The target was the RNA-binding protein KhpA from Actinomycetota, possibly a single domain of it: MDEGAQDITELVKGIVLALVDEPDQAEVTSVYEGETIIVSIQVTPDDVGKIIGRQGRIIKSIRTLARAASSLGDGEQVEVEVLD

The starting binder was an antibody Fv: VH: EVQLQQSGPELVQPGASVKISCKTSGYTFKSYRIHWVKQSHGKSLEWIGGIDNENGDTSYKQSFKDKATLTVDKSSSTAYMELNSLTSEDSAVYYCATLFRAYWGQGTLVTVSA VL: DILLTQSPAILSVSPGERVSFSCRASQSYGGSVHWFQQRINGSPRLLIEYVDELVSGIPSRFSGSGSGTDFTLTINSVESEDIADYYCQQRNLGRVTFGSGTKLEIK

In silico complex, binder last:
């Protein structure tokens, strides 16, 4: 596992676990799609809104932080998705 | 690469049923939802419902609750939609899709002959 | 359920012109609007997520804006490949609504 991808995944997971009501049901994983890191967030249906936020403001903030973390590492492209 | 491959076109009689398949390949995620969308000729997209591939939980648009039945075969990564009691108003292209990363099947044409 | 009304039904513009697509929600809901393109004989393609976030690989001439009940997709300089139908979409608690659609024609 690339150290950069692991660091980004752990950052996103930490944020997700802090936002949800059912952290034991939360899963944050990553895979490569080409050269892009795809970080996927799966939470209970009732917690999806907490990850997305009004007009997506929360998920957009998570994406901004994940991209910033990538810039400090290898500079790889990062995409963060909520499985809904 | 992720693909949603749908079964081929169907020509059916009024009053019959049809079952459309949607096979997902290239996904590495444990759980995801497959959504079904109707598009009548020259008309807009209309959401039918969605199903979780892992636990089979469904949601339906109210107008489709008595028309469509969504199922999933987890071992083959295939989702199904059955449409019953077909009329000419059911003639349409039907898509399966994911909402995240927005993968769409190629569409399945259903024609209900008069 | 929320209705999404798109207007006009048809937009007809010359190449290079700026065009805007309107999507109006029936209620002021905090949910987000997403935008799709569908070329003739093609499946829908996601352009914009969450009002204004451009999807990777989509040309930068596309942009989104809006809040409350009123949302807009804009193409700042229309190209011939943009001939398509355009749909807005809203998602809430596992349910999905599509707008009525706007057809873009190029003169």
């Amino acid at each position: 596992m690339d150290e950069g991808a692991q660091d980004i995944t752990e950052l996103v997971k930490g944020i997700v676990l802090a936002l949800v009501d059912e952290p034991d049901q939360a899963e944050v994983t990553s895979v490569y799609e080409g050269e892009t890191i795809i970080v996927s967030i799966q939470v209970t249906p009732d917690d999806v809104g907490k990850i997305i936020g009004r007009q997506g403001r929360i998920i957009k903030s998570i994406r901004t932080l994940a991209r910033a973390a990538s810039s400090l590492g290898d500079g790889e492209q990062v995409e963060v998705e909520v499985l809904d | 690469e992720v693909q949603l491959q749908q079964s081929g076109p169907e020509l059916v009689q009024p009053g019959a049923s049809v079952k459309i398949s949607c096979k997902t390949s290239g996904y590495t995620f444990k759980s995801y939802r497959i959504h079904w969308v109707k598009q009548s000729h020259g008309k807009s997209l209309e959401w039918i419902g969605g199903i979780d591939n892992e636990n089979g939980d469904t949601s339906y648009k109210q107008s489709f609750k008595d028309k469509a039945t969504l199922t999933v075969d987890k071992s083959s990564s295939t989702a199904y939609m059955e449409l019953n009691s077909l009329t000419s108003e059911d003639s349409a292209v039907y898509y399966c899709a994911t909402l995240f990363r927005a993968y769409w099947g190629q569409g399945t044409l259903v024609t209900v002959s008069a | 359920d929320i209705l999404l009304t798109q207007s006009p039904a048809i937009l007809s513009v010359s190449p290079g012109e700026r065009v805007s697509f309107s999507c109006r929600a029936s209620q002021s809901y905090g949910g987000s609007v997403h935008w799709f393109q569908q070329r003739i004989n093609g499946s829908p393609r996601l352009l914009i997520e969450y009002v204004d976030e451009l999807v990777s690989g989509i040309p930068s001439r596309f942009s989104g804006s809006g809040s409350g009940t009123d949302f807009t997709l804009t193409i700042n300089s229309v190209e011939s490949e943009d001939i398509a139908d355009y749909y807005c979409q809203q998602r809430n608690l596992g349910r999905v609504t599509f707008g009525s659609g706007t057809k873009l024609e190029i003169k």

Binder residues are marked HC (heavy chain) or LC (light chain) and numbered sequentially along each chain, while target residues carry no prefix. Nothing was tested at the bench: all structures and effects on binding were computed predictions.

The site had two sides. The target's strands offered hydrophobic V31, I38 and L83 beside acidic E33, E79 and E81, and mainly faced the heavy chain. The light chain covered a helical side, with I52 and I59, a loop running from G53 to G56, and basic K60, R63 and R67. Each variant was made from the running best, initially the starting Fv, and compared with it.

## Variant 1

HC S31T, HC R101H and LC R91N came together. HC R101 had formed salt bridges with E33 and E79 and lain against I38 and E81, whereas HC S31 only grazed Q42 and L83, and LC R91 grazed D84.

The modelled interaction got weaker, and no reliable pose emerged. Histidine is shorter than arginine and mostly neutral, so lost salt bridges were a plausible cause.

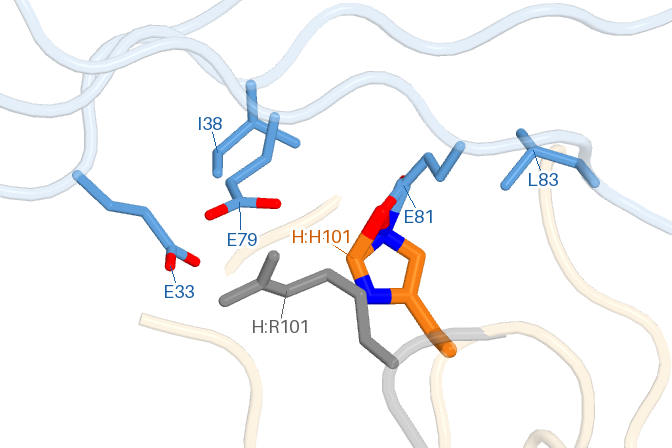
HC R101H near E33, I38, E79 and E81, with the old side chain gray, the new one orange and target residues blue. In every panel, a dashed line is a polar contact in that particular model; the text follows the consensus of the predictions, so the two can differ.

## Variant 2

HC R101M replaced the same bridging arginine, while HC L99I altered a residue in marginal contact with D84.

The pair was predicted to be very harmful, and the Fv could not be placed with confidence. Methionine keeps much of arginine's length but has no charge, which probably suited the acidic strands poorly.

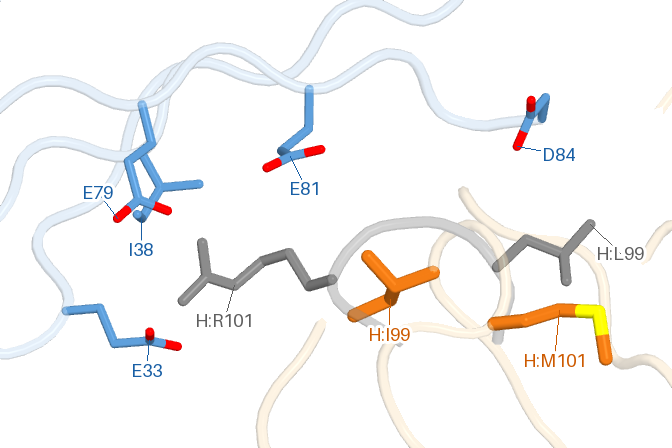
HC R101M and HC L99I laid onto the earlier pose, near E33, E79, E81 and D84.

## Variant 3

LC Y50W and LC D52E enlarged two CDR-L2 residues. The tyrosine had rested on I52, G56 and I59, with a backbone hydrogen bond to K60, and the aspartate had paired with K60's charge.

A much weaker modelled interaction followed, without a dependable pose. Both substitutions conserved chemical class, suggesting that size or shape mattered at one or both positions.

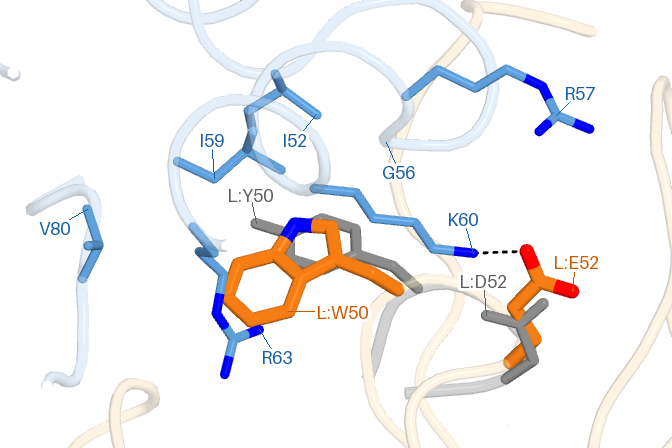
LC Y50W and LC D52E beside I52, G56, I59 and K60.

## Variant 4

HC R33L was combined with LC D52E. The arginine had only brushed D84, and the aspartate had formed the salt bridge to K60.

This was predicted to be strongly harmful, leaving the binding geometry uncertain. Suspicion fell on LC D52E, now shared by two poor variants, although removing a positive charge near D84 could also have mattered.

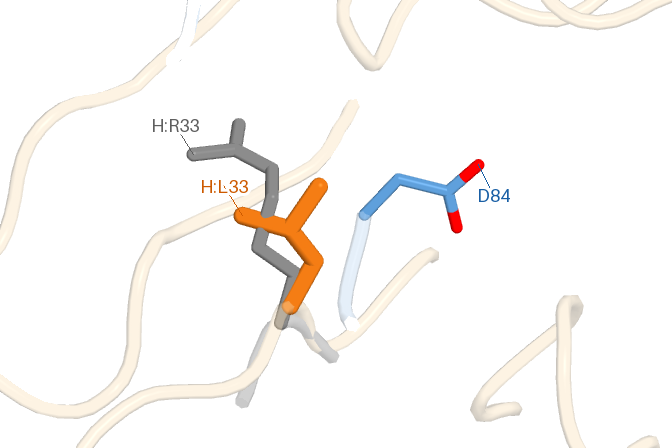
HC R33L near D84, overlaid on the earlier pose.

## Variant 5

The substitutions were HC T28K, HC R33Y and LC G30I. HC T28 had touched V31, HC R33 had skimmed D84, and LC G30 had shared a backbone hydrogen bond with Q55.

The modelled interaction got far weaker. With no trustworthy pose and changes in separate places, the contacts could not explain why.

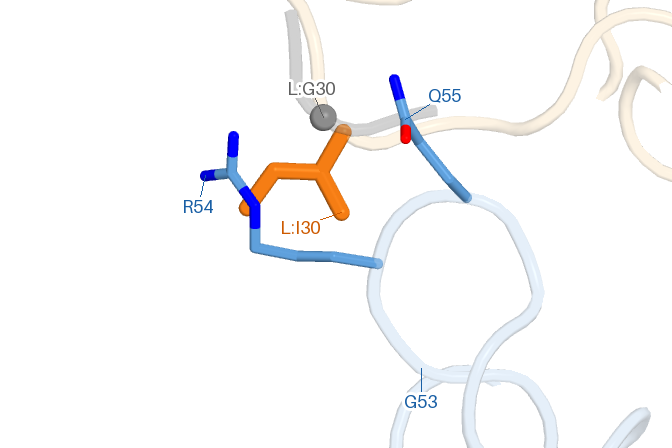
LC G30I superimposed on the earlier pose, beside G53, R54 and Q55.

## Variant 6

LC G30Y and LC G94Q replaced two glycines. The first had bonded to the backbone of Q55, and the second had no persistent target contact.

The pair was predicted to be helpful and entered the running best. LC Y30 kept the backbone bond and laid its ring against G49 and I52. LC Q94 made no stable contact, but its neighbour LC L93 now reached P45, V48 and D84. The added packing probably explained the gain, though either substitution could have contributed.

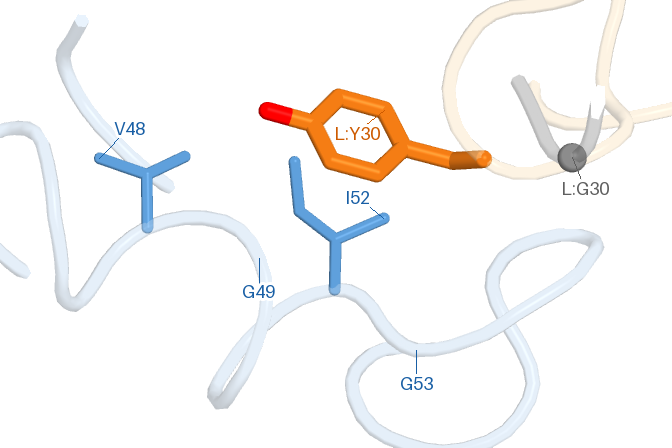
LC G30Y near V48, G49, I52 and G53, with the old binder laid onto the new pose.

## Variant 7

HC R33G accompanied LC S32D and LC Y50K. HC R33 had been leaning on D84, LC S32 had lightly touched Q55 and G56, and LC Y50 had covered I52, G56 and I59.

The modelled interaction became much weaker, with no credible pose. Trading an aromatic ring for a charged chain beside two isoleucines was a likely liability, but its effect was not isolated.

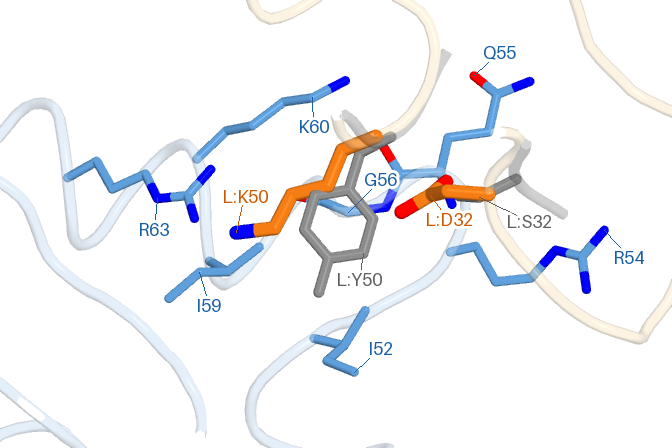
LC Y50K and LC S32D placed on the earlier pose, near I52, Q55, G56 and I59.

## Variant 8

HC T28K returned, now with LC S32A and LC L93Q. The threonine had made only glancing contact with V31, as had the serine with Q55 and G56. The leucine had sat against P45, V48 and D84.

The modelled interaction got stronger, and all three were carried forward. HC K28 lay along V31 and hydrogen-bonded to the backbone of Y32, LC A32 settled against Q55, and LC Q93 exchanged packing for a hydrogen bond to D46. Firmer contact at two loose positions may have helped. The result also suggested that HC T28K had not been the main problem in variant 5.

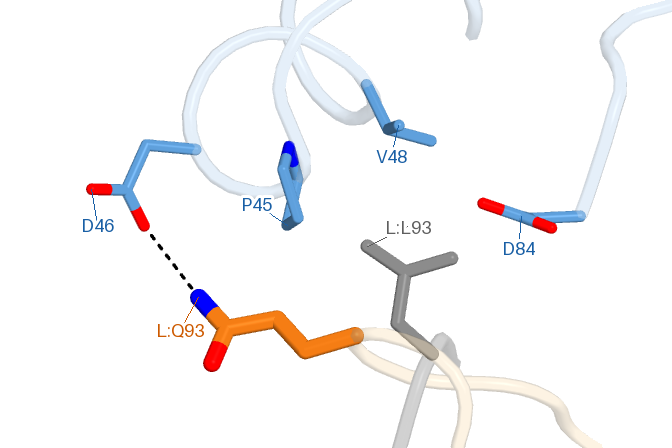
LC L93Q among P45, D46, V48 and D84.

## Variant 9

HC S31G removed a side chain that had hydrogen-bonded to Q42, and HC F100L replaced a ring resting on E81 and L83.

Together they were predicted to be harmless but no improvement, so the running best stood. HC L100 kept both packing partners, while HC G31 hardly reached Q42 and L83. The HC R101 bridge to E79 and the LC Q93 bond to D46 disappeared, perhaps offset by new light-chain packing on Q55 and V48. Leucine seemed an adequate hydrophobic stand-in for the ring.

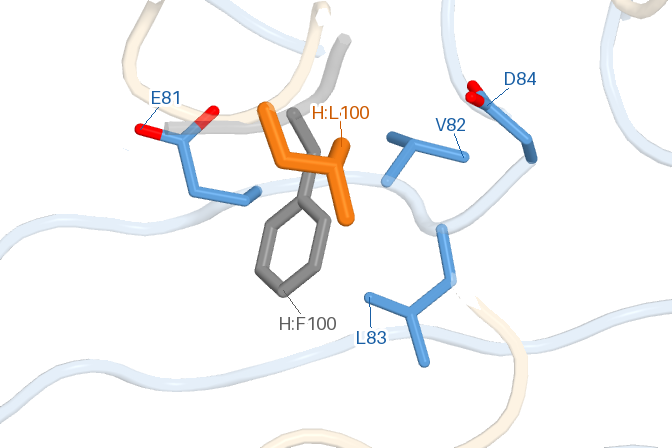
HC F100L beside E81, V82, L83 and D84.

## Variant 10

LC E49K and LC D52Y changed two acidic residues, which had formed salt bridges with R63 and K60 respectively.

The combination was predicted to be very harmful, and no pose could be trusted. It removed two negative charges and added a positive one opposite a basic helix, making electrostatic mismatch a reasonable inference.

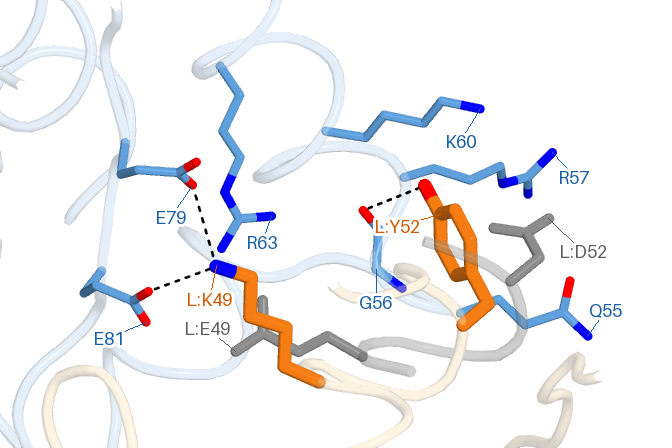
LC E49K and LC D52Y near K60, R63 and E81.

## Variant 11

HC R101S was paired with LC Y50F. The arginine had by now bridged E33, E79 and E81, and the tyrosine had contacted I52, G56, I59 and R63.

The modelled interaction got far weaker. LC F50 retained most of the packing and the backbone bond to K60, but HC S101 offered only a hydrogen bond to E81. Nearby, HC F29 shifted off I38 and HC F100 off E81. The missing salt bridges looked more responsible than the missing tyrosine hydroxyl, though neither substitution was tried alone.

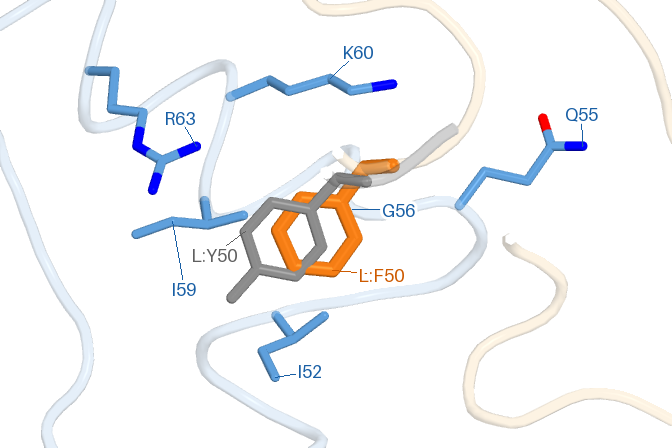
LC Y50F with I52, Q55, G56, I59, K60 and R63.

## Variant 12

This variant carried HC K28Y, LC E49T and LC R91K. HC K28 had engaged V31 and the Y32 backbone, and LC R91 had grazed D84. Framework residue LC E49 had bridged R63 while sitting near the like-charged E81.

The modelled interaction was essentially unchanged, and none was kept. HC Y28 lay on V31 and E33, LC T49 scarcely met K60 and R63, and LC K91 had no lasting contact. Relief of the repulsion from E81 may have compensated for losing the bridge to R63.

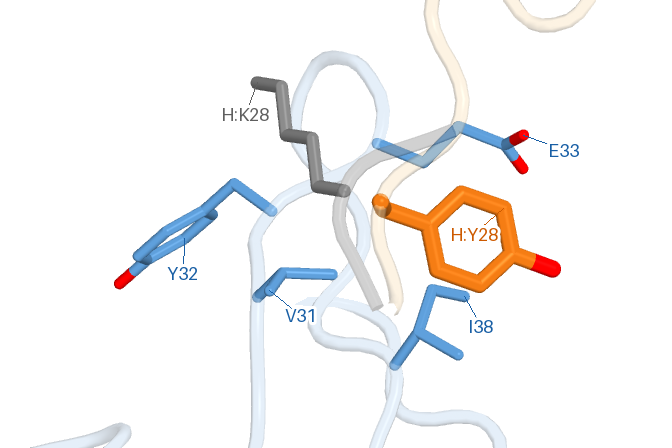
HC K28Y beside V31, Y32, E33 and I38.

## Variant 13

HC R33K came with LC Y50I. The arginine had packed and paired with D84, while the tyrosine had spanned I52, G56, I59 and R63.

These were predicted to be harmful. HC K33 preserved the salt bridge, but LC I50 packed only against I59 and K60, and LC E53 lost its bridge to R67. A branched aliphatic side chain apparently covered this surface less well than a broad ring.

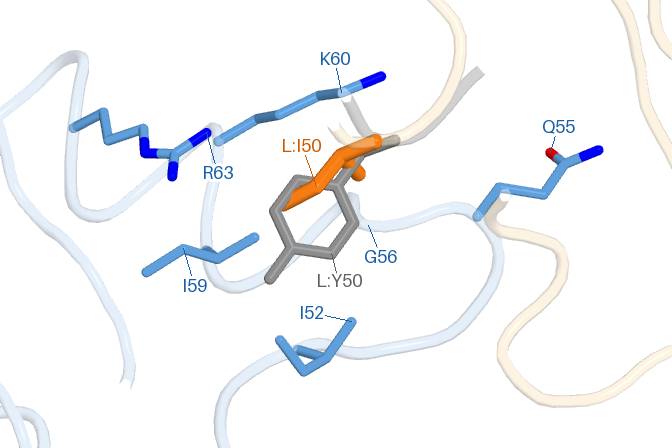
LC Y50I near I52, G56, I59, K60 and R63.

## Variant 14

HC L99G and HC R101M both fell in CDR-H3. The leucine had no regular target contact, whereas the arginine had held E33, E79 and E81 and touched I38.

A weaker modelled interaction resulted. Neither new residue engaged the target consistently, and although HC F100 gained V82 and D84, HC F29 lost I38 and HC S31 lost Q42. This again pointed to a need for positive charge at the acidic cluster.

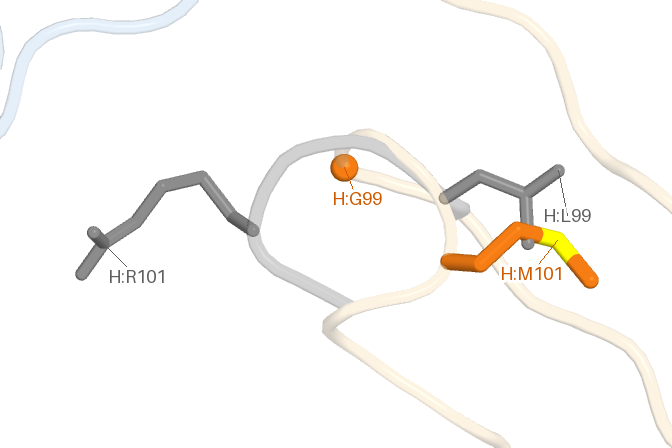
HC R101M and HC L99G, with the old binder laid onto the new pose and no target residue close enough to draw.

## Variant 15

LC R91T and LC N92Y altered neighbours in CDR-L3. The arginine had been at the fringe of D84, and the asparagine had no steady partner on the target.

The modelled interaction got stronger, and both joined the running best. LC T91 fitted against D84, while LC Y92 made no lasting contact. HC F100 gained V82 and LC S28 hydrogen-bonded to R54. LC Y30 moved onto G53, giving up I52 and its backbone bond to Q55. The benefit may therefore have been partly indirect, through repositioned loops.

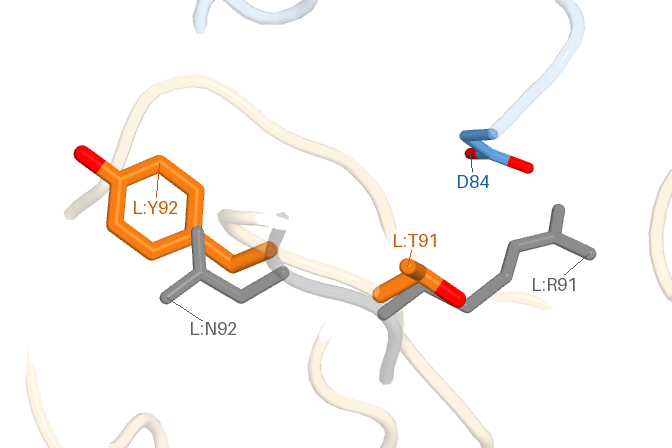
LC R91T and LC N92Y with D84.

## Variant 16

HC F100H, HC R101F and LC G31R were made together. HC F100 had contacted S40, E81, V82 and L83, HC R101 had bridged the acidic cluster, and LC G31 had bonded backbone to backbone with G53 and Q55.

The set was predicted to be severely harmful and gave no reliable pose. Lost charge pairing, poorer hydrophobic packing and crowding at the target loop were all possible causes.

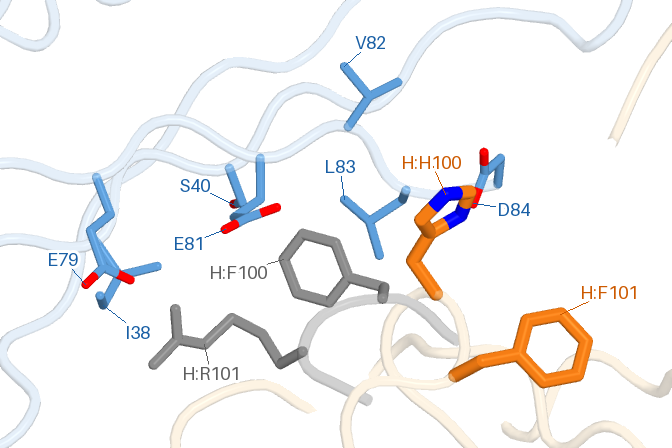
HC F100H and HC R101F laid onto the earlier pose, near I38, S40, E79, E81 and L83.

## Variant 17

HC F100T was joined by LC G31T and LC V51A. The phenylalanine had covered S40 and E81 through L83, the glycine had bonded to G53 and Q55, and the valine had touched Q55.

The modelled interaction weakened greatly. HC T100 still met E81 and L83 and added a hydrogen bond to the V82 backbone. However, LC T31 and LC A51 made no stable contacts, LC S28 lost R54, and LC F71 lost Q55. Release of the target loop seemed the likeliest cause, perhaps because close backbone pairing favored glycine.

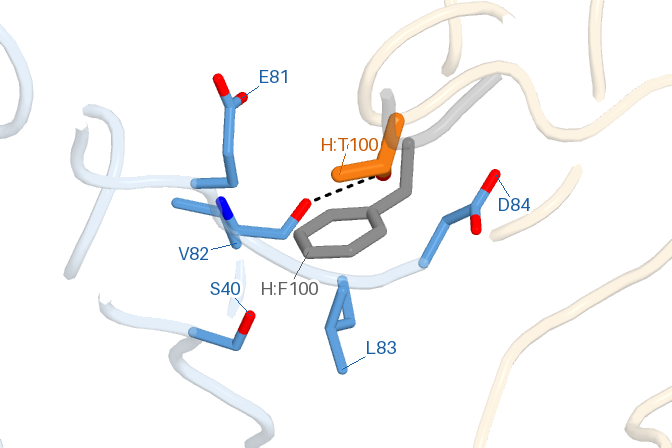
HC F100T beside S40, E81, V82 and L83.

## Variant 18

HC S31K and LC S28W replaced serines that had hydrogen-bonded to Q42 and R54 respectively.

The pair was predicted to be harmful. Each larger residue packed against the same partner without the hydrogen bond. LC Y30 also shifted from G53 and R54 to I52, and it gained a backbone bond to Q55 as LC G31 lost one. Added bulk apparently did not repay the lost polar contacts.

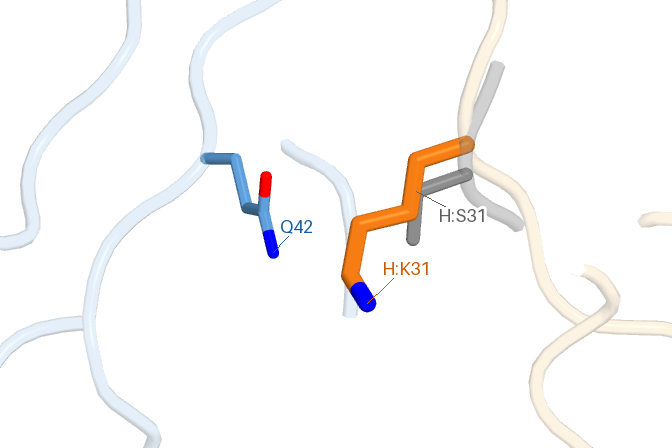
HC S31K next to Q42.

## What the predictions favored

Variant 15 was the best overall, with a far stronger modelled interaction than the start. It carried HC T28K and LC G30Y, S32A, R91T, N92Y, L93Q and G94Q.

Its sequence was: VH: EVQLQQSGPELVQPGASVKISCKTSGYKFKSYRIHWVKQSHGKSLEWIGGIDNENGDTSYKQSFKDKATLTVDKSSSTAYMELNSLTSEDSAVYYCATLFRAYWGQGTLVTVSA VL: DILLTQSPAILSVSPGERVSFSCRASQSYYGAVHWFQQRINGSPRLLIEYVDELVSGIPSRFSGSGSGTDFTLTINSVESEDIADYYCQQTYQQRVTFGSGTKLEIK

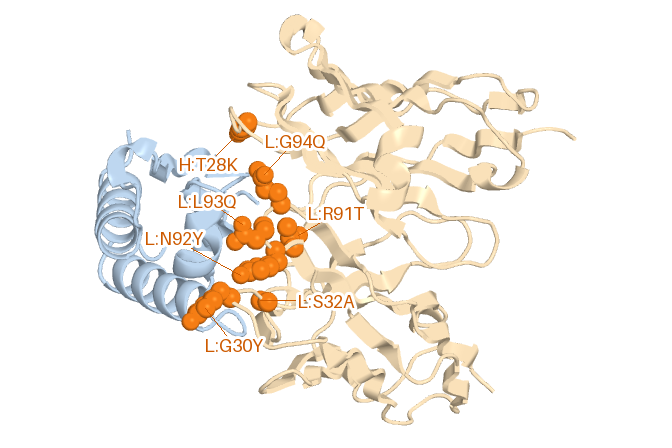
The final complex, with the target pale blue, the binder pale orange and side chains that differ from the start as orange spheres.

Because substitutions always came in groups, preferences at single positions remained inferences. On the strands, the predictions favored arginine at HC 101, reaching E33, E79 and E81; every variant that replaced it fared worse. Around it they favored hydrophobic packing from HC F29 and HC F100, with leucine apparently tolerated at the latter, and hydrogen bonds from HC K28, HC S31 and HC Y103.

On the helical side, they favored tyrosine at LC 50 over I52 and I59, with acidic LC D52 and LC E53 facing K60, R63 and R67. The loop around Q55 was best matched by tyrosine at LC 30, glycine at LC 31 for backbone pairing, and compact residues at LC 28, LC 32 and LC 51. Threonine at LC 91 suited the edge near D84.

The changes to avoid were removing the positive charge at the acidic cluster, adding lysine opposite the basic helix, reshaping the LC Y50 and LC D52 pair, and putting bulk where LC G31 or the contacting serines made close hydrogen bonds.